Designing an antibody against a bAvd-like domain-containing protein

A tyrosine sits midway along a helical face of this bAvd-like domain-containing protein from Candidatus Moranbacteria, with a glutamate and an aspartate a turn away on either side. The binder directed at this site is an antibody Fv. Every structure here is a model, so read each effect on binding as a prediction rather than a measurement.

Target sequence: MPKTDQLPIYLKLWLLLKYSYKMTGNFPRNHKHTIGQDLLNLGWQCIDLIFIINSADNEKKNGSIKQLSLKFDQLKMRFRMVAETEIISPKQLAHIYENYLYPIGDQIGSWQKWAIEEEAKSINNKTINNDADNI

Starting antibody: VH: QVQLQESGPGLVKPSETLSLTCTVSGGSGDLVHWSWIRQPPGKGLEWIGYILGGVLTKYNPSLRSRVTISVDTSKNQFSLKLSSVTAADTAVYYCARLVRGLFGGESESTIWGQGTMVTVSS VL: DIQMTQSPSSLSASVGDRVTITCQASQDILYRLNWYQQKPGKAPKLLIYDADNLYTGVPSRFSGSGSGTDFTFTISSLQPEDIATYYCQQLYSAPWTFGLGTKVDIK

Here is the predicted structure of the unmutated complex.
């Protein structure tokens, strides 16, 4: 099992979180400790979920990856909101998507496709073993 | 609901600048890759470039020195300029809205214009 | 640049035949591959997105599979209206390159 801090998705999320600390540090005071803090908390929750997913049995990872996918959607929503409210510029939002959010989404999607196959293999193996036991 | 329509001159002289506009109707400004693709007669599709968020551009390295993609949000348009054209630039030019879905299945995300033929001839 | 090697360049098959087209990427593109159908004089039409997802309104005889570098597009039972040229495109890393196309004809 590879260490969590060596996974490509972890490395990309870590870089996004570092960028987000600098970005939110420049927020106006009334946004820094509201949506700014919420955004950082969602980023940490995504990292926490990667640790959970990496420690789970392969055939059970899909459920935890779905939770990561939902949390990541929530994080993306916060980035869009801070752009729509002009706390960050359209150029900053485009930069964040191109360099962080699209690559992280690629990794989540790839991990999910793999985990669905692992879950399906586990179900098929149980069916085969049950049939063999009925002799 | 979202529709794309290419417009511009069908004939361009060698060494001049090819200039096309894509008019977007029926859609809102999502963060998507507004793209240009071309197809020389009888040949395959060639990706030219995109603009993301009205500001971030990426271009095919083979065309980078000659290509500019830009957005006019007041007219819901994005444009292609290709400078110093030759006969090799004769093609059907397509504009397209491409959105990279982060979790698969943005089934409404990819829309192509009908294409416009541009001929480079002296 | 990521190069897409599409095979075959053309094929001829009978109505009802299973048709298989492949694309190979020069490097790992995860699952970021689309398949298009193009009929003469028309824009490409999206059939399959992200390797294996059927686009809305596309008949179920069309399917896609694969990940990483090797991708397959299948028409389970070829119909007369499927005469077209088919293209793959990777959307993993710019430039978002296309395969050279596969022309499908009926015998």
């Amino acid at each position: 099992m590879p260490k969590t801090d060596q996974l490509p998705i972890y490395l990309k999320l870590w870089l996004l979180l570092k960028y987000s600390y600098k970005m939110t540090g420049n927020f106006p005071r009334n946004h820094k400790h509201t949506i700014g803090q919420d955004l950082l908390n969602l980023g940490w929750q995504c990292i926490d979920l990667i640790f959970i997913i990496n420690s789970a049995d392969n055939e059970k990872k899909n459920g935890s990856i779905k939770q990561l996918s939902l949390k990541f959607d929530q994080l993306k929503m916060r980035f869009r909101m801070v752009a729509e409210t002009e706390i960050i510029s359209p150029k900053q939002l485009a930069h964040i998507y191109e360099n962080y959010l699209y690559p992280i989404g690629d990794q989540i999607g790839s991990w999910q496709k793999w985990a669905i196959e692992e879950e399906a293999k586990s179900i098929n193996n149980k069916t085969i073993n049950n049939d063999a036991d009925n002799i | 609901q979202v529709q794309l329509q290419e417009s511009g001159p069908g004939l361009v002289k060698p060494s001049e600048t090819l200039s096309l506009t894509c008019t977007v109707s029926g859609g809102s400004g999502d963060l998507v890759h507004w793209s240009w693709i071309r197809q020389p007669p009888g040949k395959g599709l060639e990706w030219i470039g995109y603009i993301l968020g009205g500001v971030l551009t990426k271009y095919n390295p083979s065309l980078r020195s000659r290509v500019t993609i830009s957005v006019d949000t007041s007219k819901n348009q994005f444009s292609l300029k290709l400078s110093s054209v030759t006969a090799a630039d004769t093609a059907v030019y397509y504009c397209a809205r491409l959105v990279r879905g982060l979790f698969g299945g943005e089934s409404e995300s990819t829309i192509w214009g009908q294409g416009t033929m541009v001929t480079v001839s002296s | 640049d990521i190069q897409m090697t599409q095979s075959p360049s053309s094929l001829s098959a009978s109505v009802g035949d299973r048709v298989t087209i492949t694309c190979q990427a020069s490097q790992d593109i995860l699952y970021r591959l689309n398949w298009y159908q193009q009929k003469p004089g028309k824009a490409p039409k999206l059939l399959i997105y992200d390797a294996d997802n059927l686009y809305t309104g596309v008949p179920s005889r069309f399917s896609g599979s694969g990940s990483g570098t090797d991708f397959t597009f299948t028409i389970s039972s070829l119909q007369p209206e499927d005469i077209a040229t088919y293209y793959c495109q990777q959307l993993y890393s710019a430039p978002w390159t296309f395969g050279l196309g596969t022309k499908v004809d009926i015998k």

Numbering runs sequentially along each chain, without an antibody numbering scheme. The tyrosine is target Y102, flanked by E98 and D106. Each step edits the parent sequence, meaning the best design so far, and is compared with it.

Step 1. With heavy-chain H33R and light-chain Y31A, A51S and N53R, predicted affinity is much lower. No reliable complex emerges. In the parent, heavy-chain H33 touches target E98 and Y102, while light-chain Y31 spreads over target G105, D106, G109, S110 and K113. Alanine cannot cover that area, but four simultaneous edits leave the cause open.

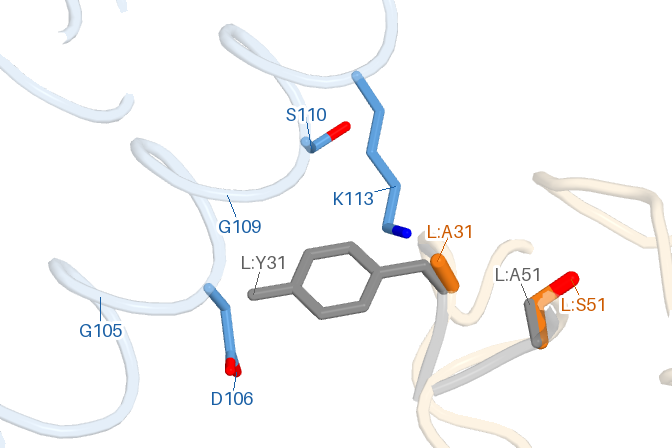
Light-chain Y31A and A51S, overlaid on the parent pose near target D106, S110 and K113, with old side chains gray, new ones orange and target residues blue. Dashes in these pictures mark polar contacts in a single prediction; the text follows the consensus of the predictions, so the two can differ.

Step 2. Heavy-chain L52Y, in CDR-H2, is strongly disfavored by the calculation. The leucine rests against target A94 and E98. The tyrosine variant cannot be placed with confidence, so there are no new contacts to explain the loss.

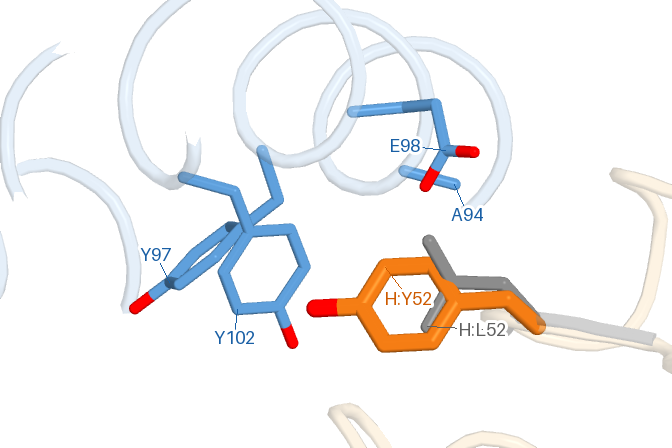
Heavy-chain L52Y, overlaid on the parent pose near target A94, Y97, E98 and Y102.

Step 3. Heavy-chain G53Y outperforms the parent in silico. Glycine makes no lasting contact, whereas tyrosine lies against target P90 and L93. Covering this nonpolar patch probably outweighs the contacts lost elsewhere with target K76, K91 and E98. G53Y joins the parent sequence.

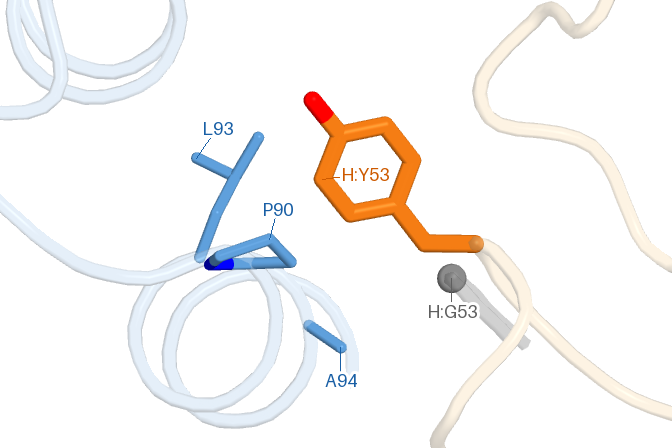
Heavy-chain G53Y beside target P90, L93 and A94.

Step 4. Heavy-chain H33R with light-chain L30S, Y31F and L91R is predicted to diminish binding sharply. The pose becomes uncertain. The edits alter residues touching target Y102, D106 and S110 and add two bulky positive charges, but their effects cannot be separated.

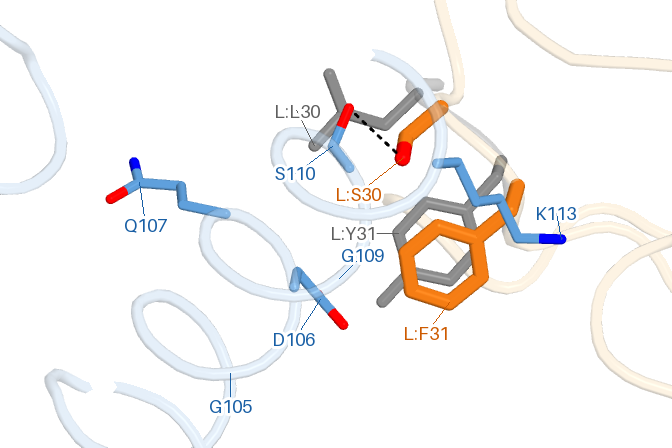
Light-chain Y31F and L30S near target D106, S110 and K113.

Step 5. Light-chain L30N greatly reduces predicted binding. This CDR-L1 leucine leans on target D106 and S110, and with asparagine no dependable pose is found. Even against polar residues, a nonpolar side chain may fit better than an amide that must shed water.

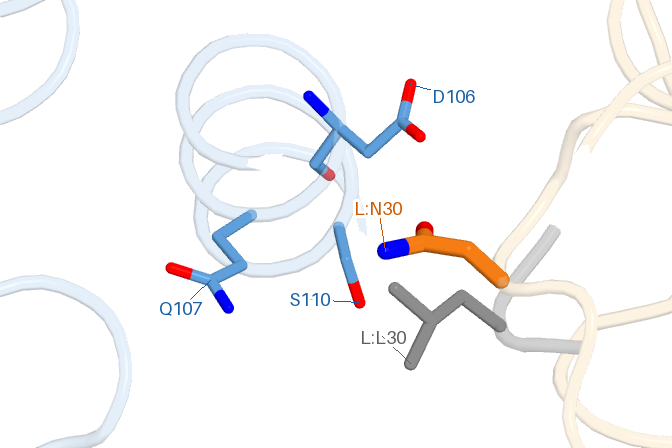
Light-chain L30N near target D106, Q107 and S110.

Step 6. Heavy-chain L31R, in CDR-H1, underperforms badly in silico. Leucine contacts target Y97 and makes a backbone hydrogen bond with target Y102. Arginine instead presses against target R80, so charge repulsion and the lost contacts are both plausible causes.

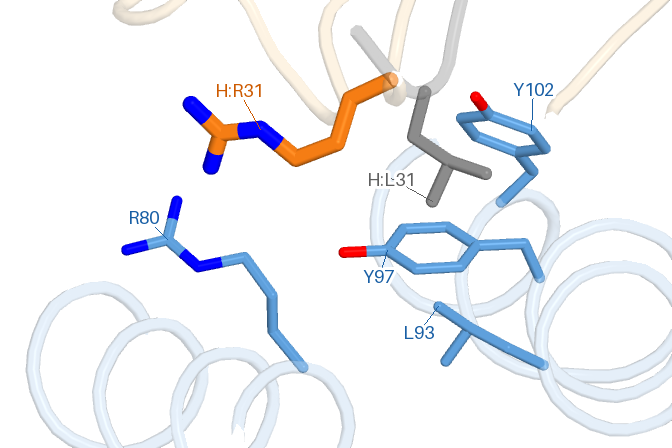
Heavy-chain L31R near target R80, L93, Y97 and Y102.

Step 7. Predicted affinity is far lower for heavy-chain L31V, F103Q and G105Q with light-chain R32Y. The valine touches target M77 in place of Y97, and the glutamines make little contact. The tyrosine trades a salt bridge with target D106 for a hydrogen bond, while heavy-chain Y50 loses its bond to target E98. Any of these changes could contribute.

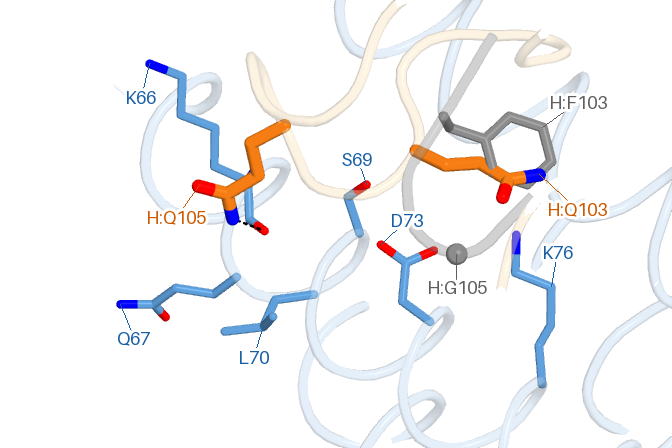
Heavy-chain F103Q and G105Q near target S69, L70, D73 and K76.

Step 8. The calculation strongly disfavors heavy-chain L31I, K58R and R100S with light-chain Y31T. No trustworthy pose results. Serine cannot keep heavy-chain R100's salt bridge to target D106, and threonine is much smaller than tyrosine, though neither edit is isolated here.

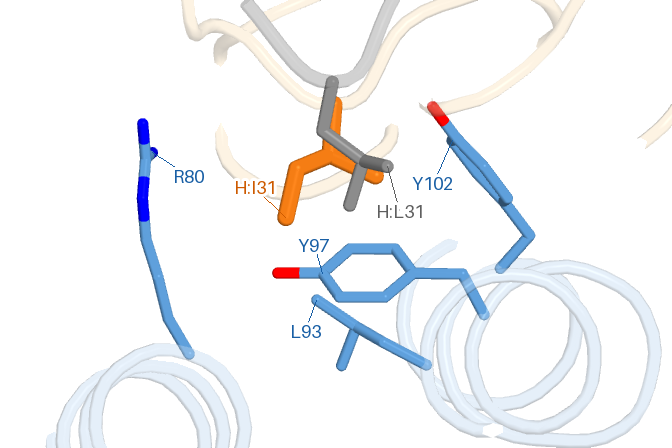
Heavy-chain L31I near target R80, L93, Y97 and Y102.

Step 9. Light-chain N53K, in CDR-L2, lowers predicted affinity. Asparagine only grazes target K113, and lysine makes no persistent contact. A positive charge near K113 may be unwelcome, but the contacts do not establish that.

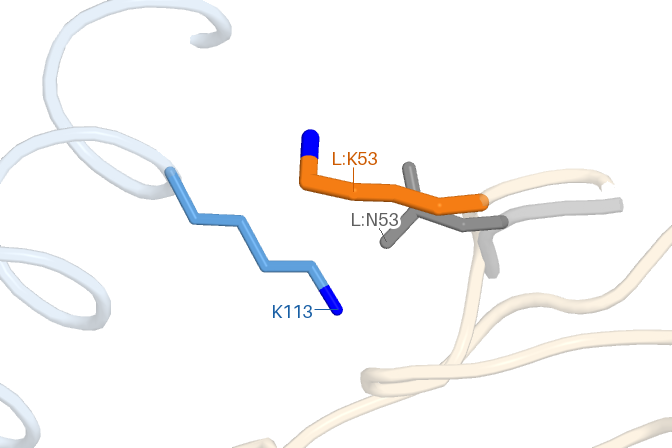
Light-chain N53K near target K113.

Step 10. With light-chain Y31Q, predicted binding is greatly reduced. Tyrosine covers target D106, G109, S110 and K113, while glutamine keeps only K113. Glycine leaves a flat spot on a helix, which a ring probably covers better than a flexible polar side chain.

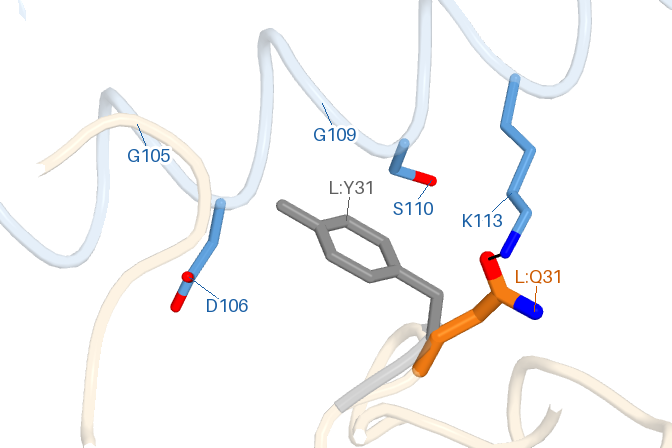
Light-chain Y31Q near target D106, G109, S110 and K113.

Step 11. Light-chain Y31S underperforms the parent by a wide margin in silico. Again only the contact with target K113 survives. Serine offers a hydroxyl without a ring, which suggests that the ring is the useful part.

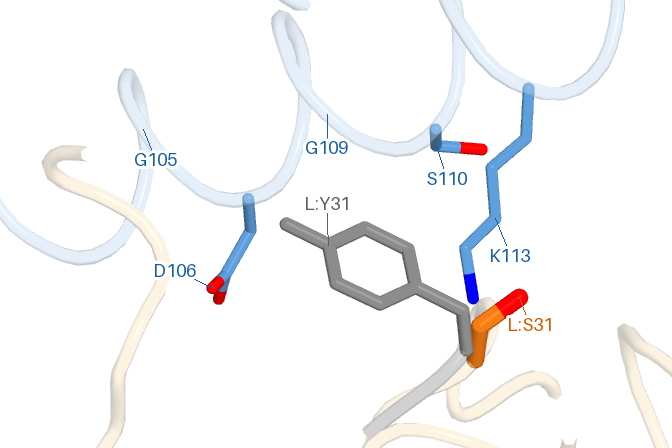
Light-chain Y31S near target D106, G109, S110 and K113.

Step 12. Heavy-chain L52F is predicted to boost binding. Leucine touches only target A94 in this parent, but phenylalanine also reaches Y97, E98 and Y102, bringing its ring against both tyrosines. The contrast with step 2 suggests that a hydroxyl fits poorly here, although that parent also lacked G53Y. L52F is carried forward.

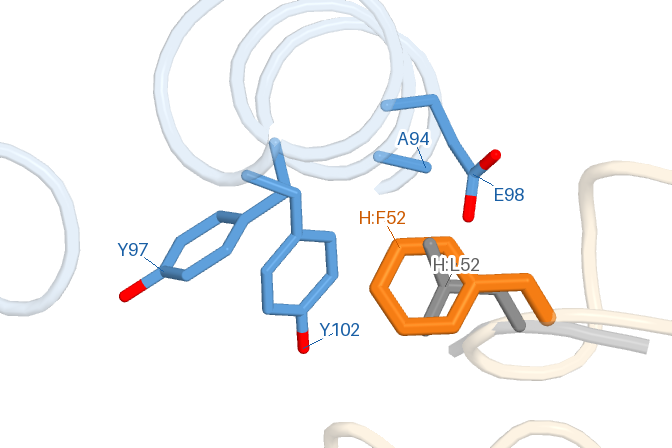
Heavy-chain L52F among target A94, Y97, E98 and Y102.

Step 13. For heavy-chain F52M, Y53D and F103S with light-chain Y31A, predicted affinity is much lower. The complex is no longer confidently modeled. Four rings disappear at once, including those covering target P90, L93, A94 and Y97, so no single loss can take the blame.

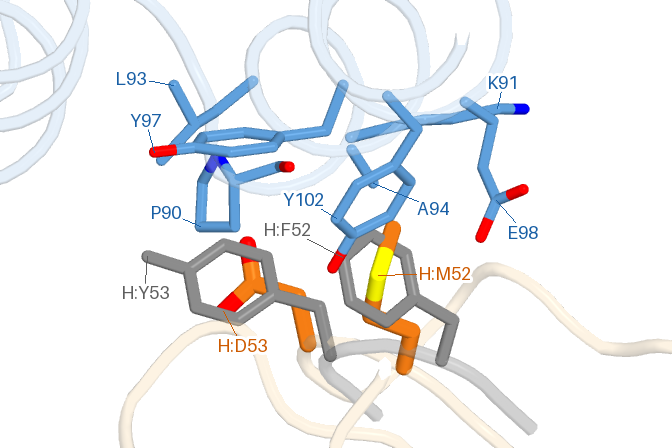
Heavy-chain F52M and Y53D near target P90, L93, A94 and Y97.

Step 14. Heavy-chain L98Y, L102E, S107P and E108S, all in CDR-H3, are together favored by the calculation. None of the four old residues holds a stable contact in the parent, and only the new glutamate gains any. It forms a salt bridge with target R80, a hydrogen bond with Y97 and a backbone hydrogen bond with K76. Nearby, heavy-chain G104 gains a backbone hydrogen bond with target D73. The glutamate suits this basic patch, but the other edits may help shape the loop, so the gain belongs to the set. All four enter the parent sequence.

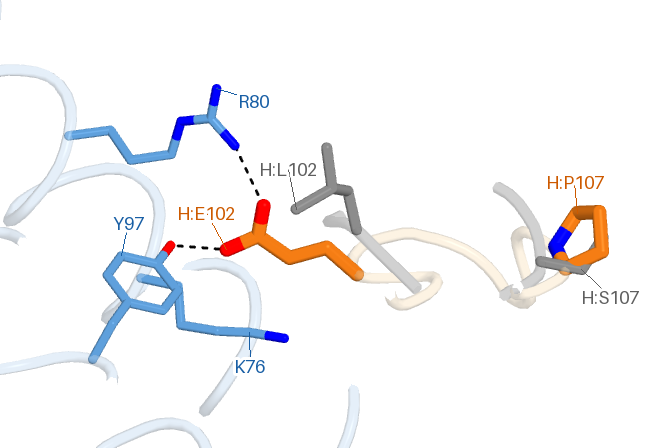
Heavy-chain L102E and S107P near target K76, R80 and Y97.

Step 15. Heavy-chain Y50F leaves predicted binding essentially unchanged. The hydrogen bond to target E98 gives way to a glancing contact, so that bond seems to contribute little. The parent keeps tyrosine.

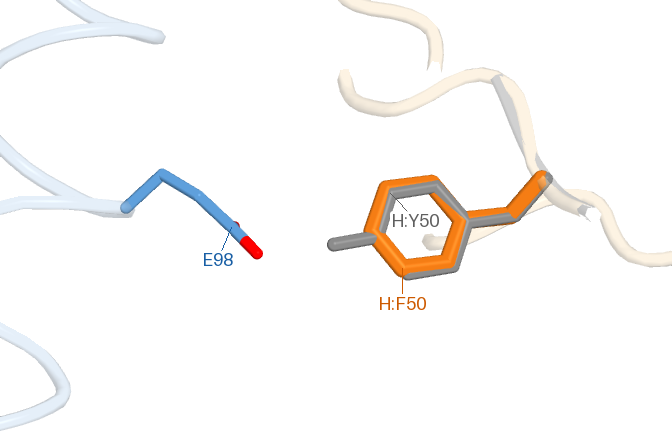
Heavy-chain Y50F beside target E98.

Step 16. Light-chain Y92I, in CDR-L3, performs about as well as the parent in silico. Isoleucine sits more closely against target D106 than tyrosine does, but extra contact need not mean a gain. The edit is not kept.

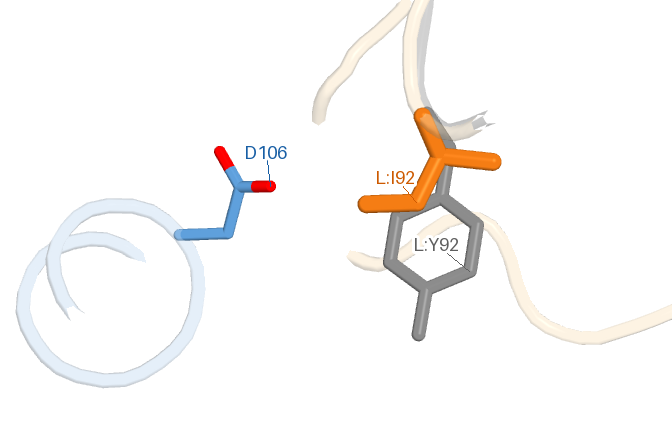
Light-chain Y92I beside target D106.

Step 17. With light-chain Y31F, predicted affinity is about the same. Phenylalanine loses the hydrogen bond to the target G105 backbone but still covers D106, G109, S110 and K113. Together with steps 10 and 11, this points to the ring rather than the hydroxyl. The parent stays as it is.

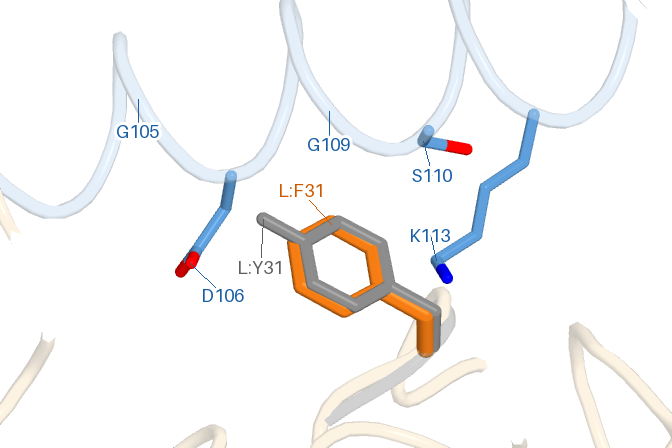
Light-chain Y31F near target G105, D106, G109, S110 and K113.

The best design comes from step 14 and carries heavy-chain L52F, G53Y, L98Y, L102E, S107P and E108S. Its interface is confidently modeled, and it far outperforms the starting antibody in silico.

Final antibody: VH: QVQLQESGPGLVKPSETLSLTCTVSGGSGDLVHWSWIRQPPGKGLEWIGYIFYGVLTKYNPSLRSRVTISVDTSKNQFSLKLSSVTAADTAVYYCARYVRGEFGGEPSSTIWGQGTMVTVSS VL: DIQMTQSPSSLSASVGDRVTITCQASQDILYRLNWYQQKPGKAPKLLIYDADNLYTGVPSRFSGSGSGTDFTFTISSLQPEDIATYYCQQLYSAPWTFGLGTKVDIK

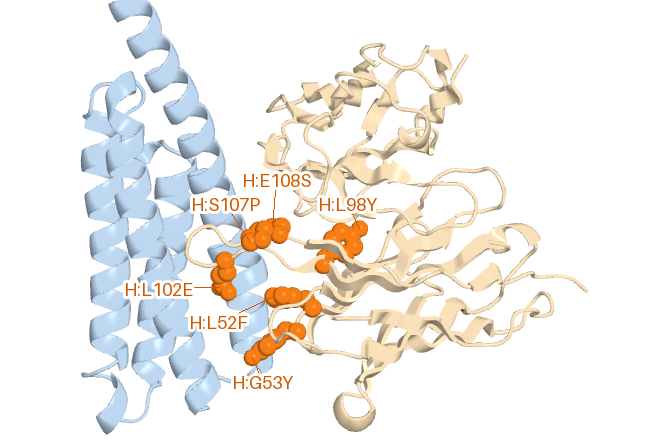
The final complex, with the target pale blue, the binder pale orange and side chains that differ from the start as orange spheres.

Against this target, the predictions favor rings at three places: heavy-chain F52 against target A94, Y97, E98 and Y102, heavy-chain Y53 over target P90 and L93, and light-chain Y31 or F31 across target G109 and its neighbors. They also favor keeping leucine at heavy-chain 31 and light-chain 30.

Complementary charges complete the modeled interface, although none is tested alone. Heavy-chain D30 and E102 pair with target R80, heavy-chain R100 and light-chain R32 with target D106, and light-chain D52 with target K113.

The predictions disfavor arginine at heavy-chain 31, lysine at light-chain 53, asparagine at light-chain 30, polar side chains without a ring at light-chain 31 and, in the one parent tested, tyrosine at heavy-chain 52. Overall, they favor well-fitted rings and matched charges, and give little weight to the hydroxyls of heavy-chain Y50 and light-chain Y31.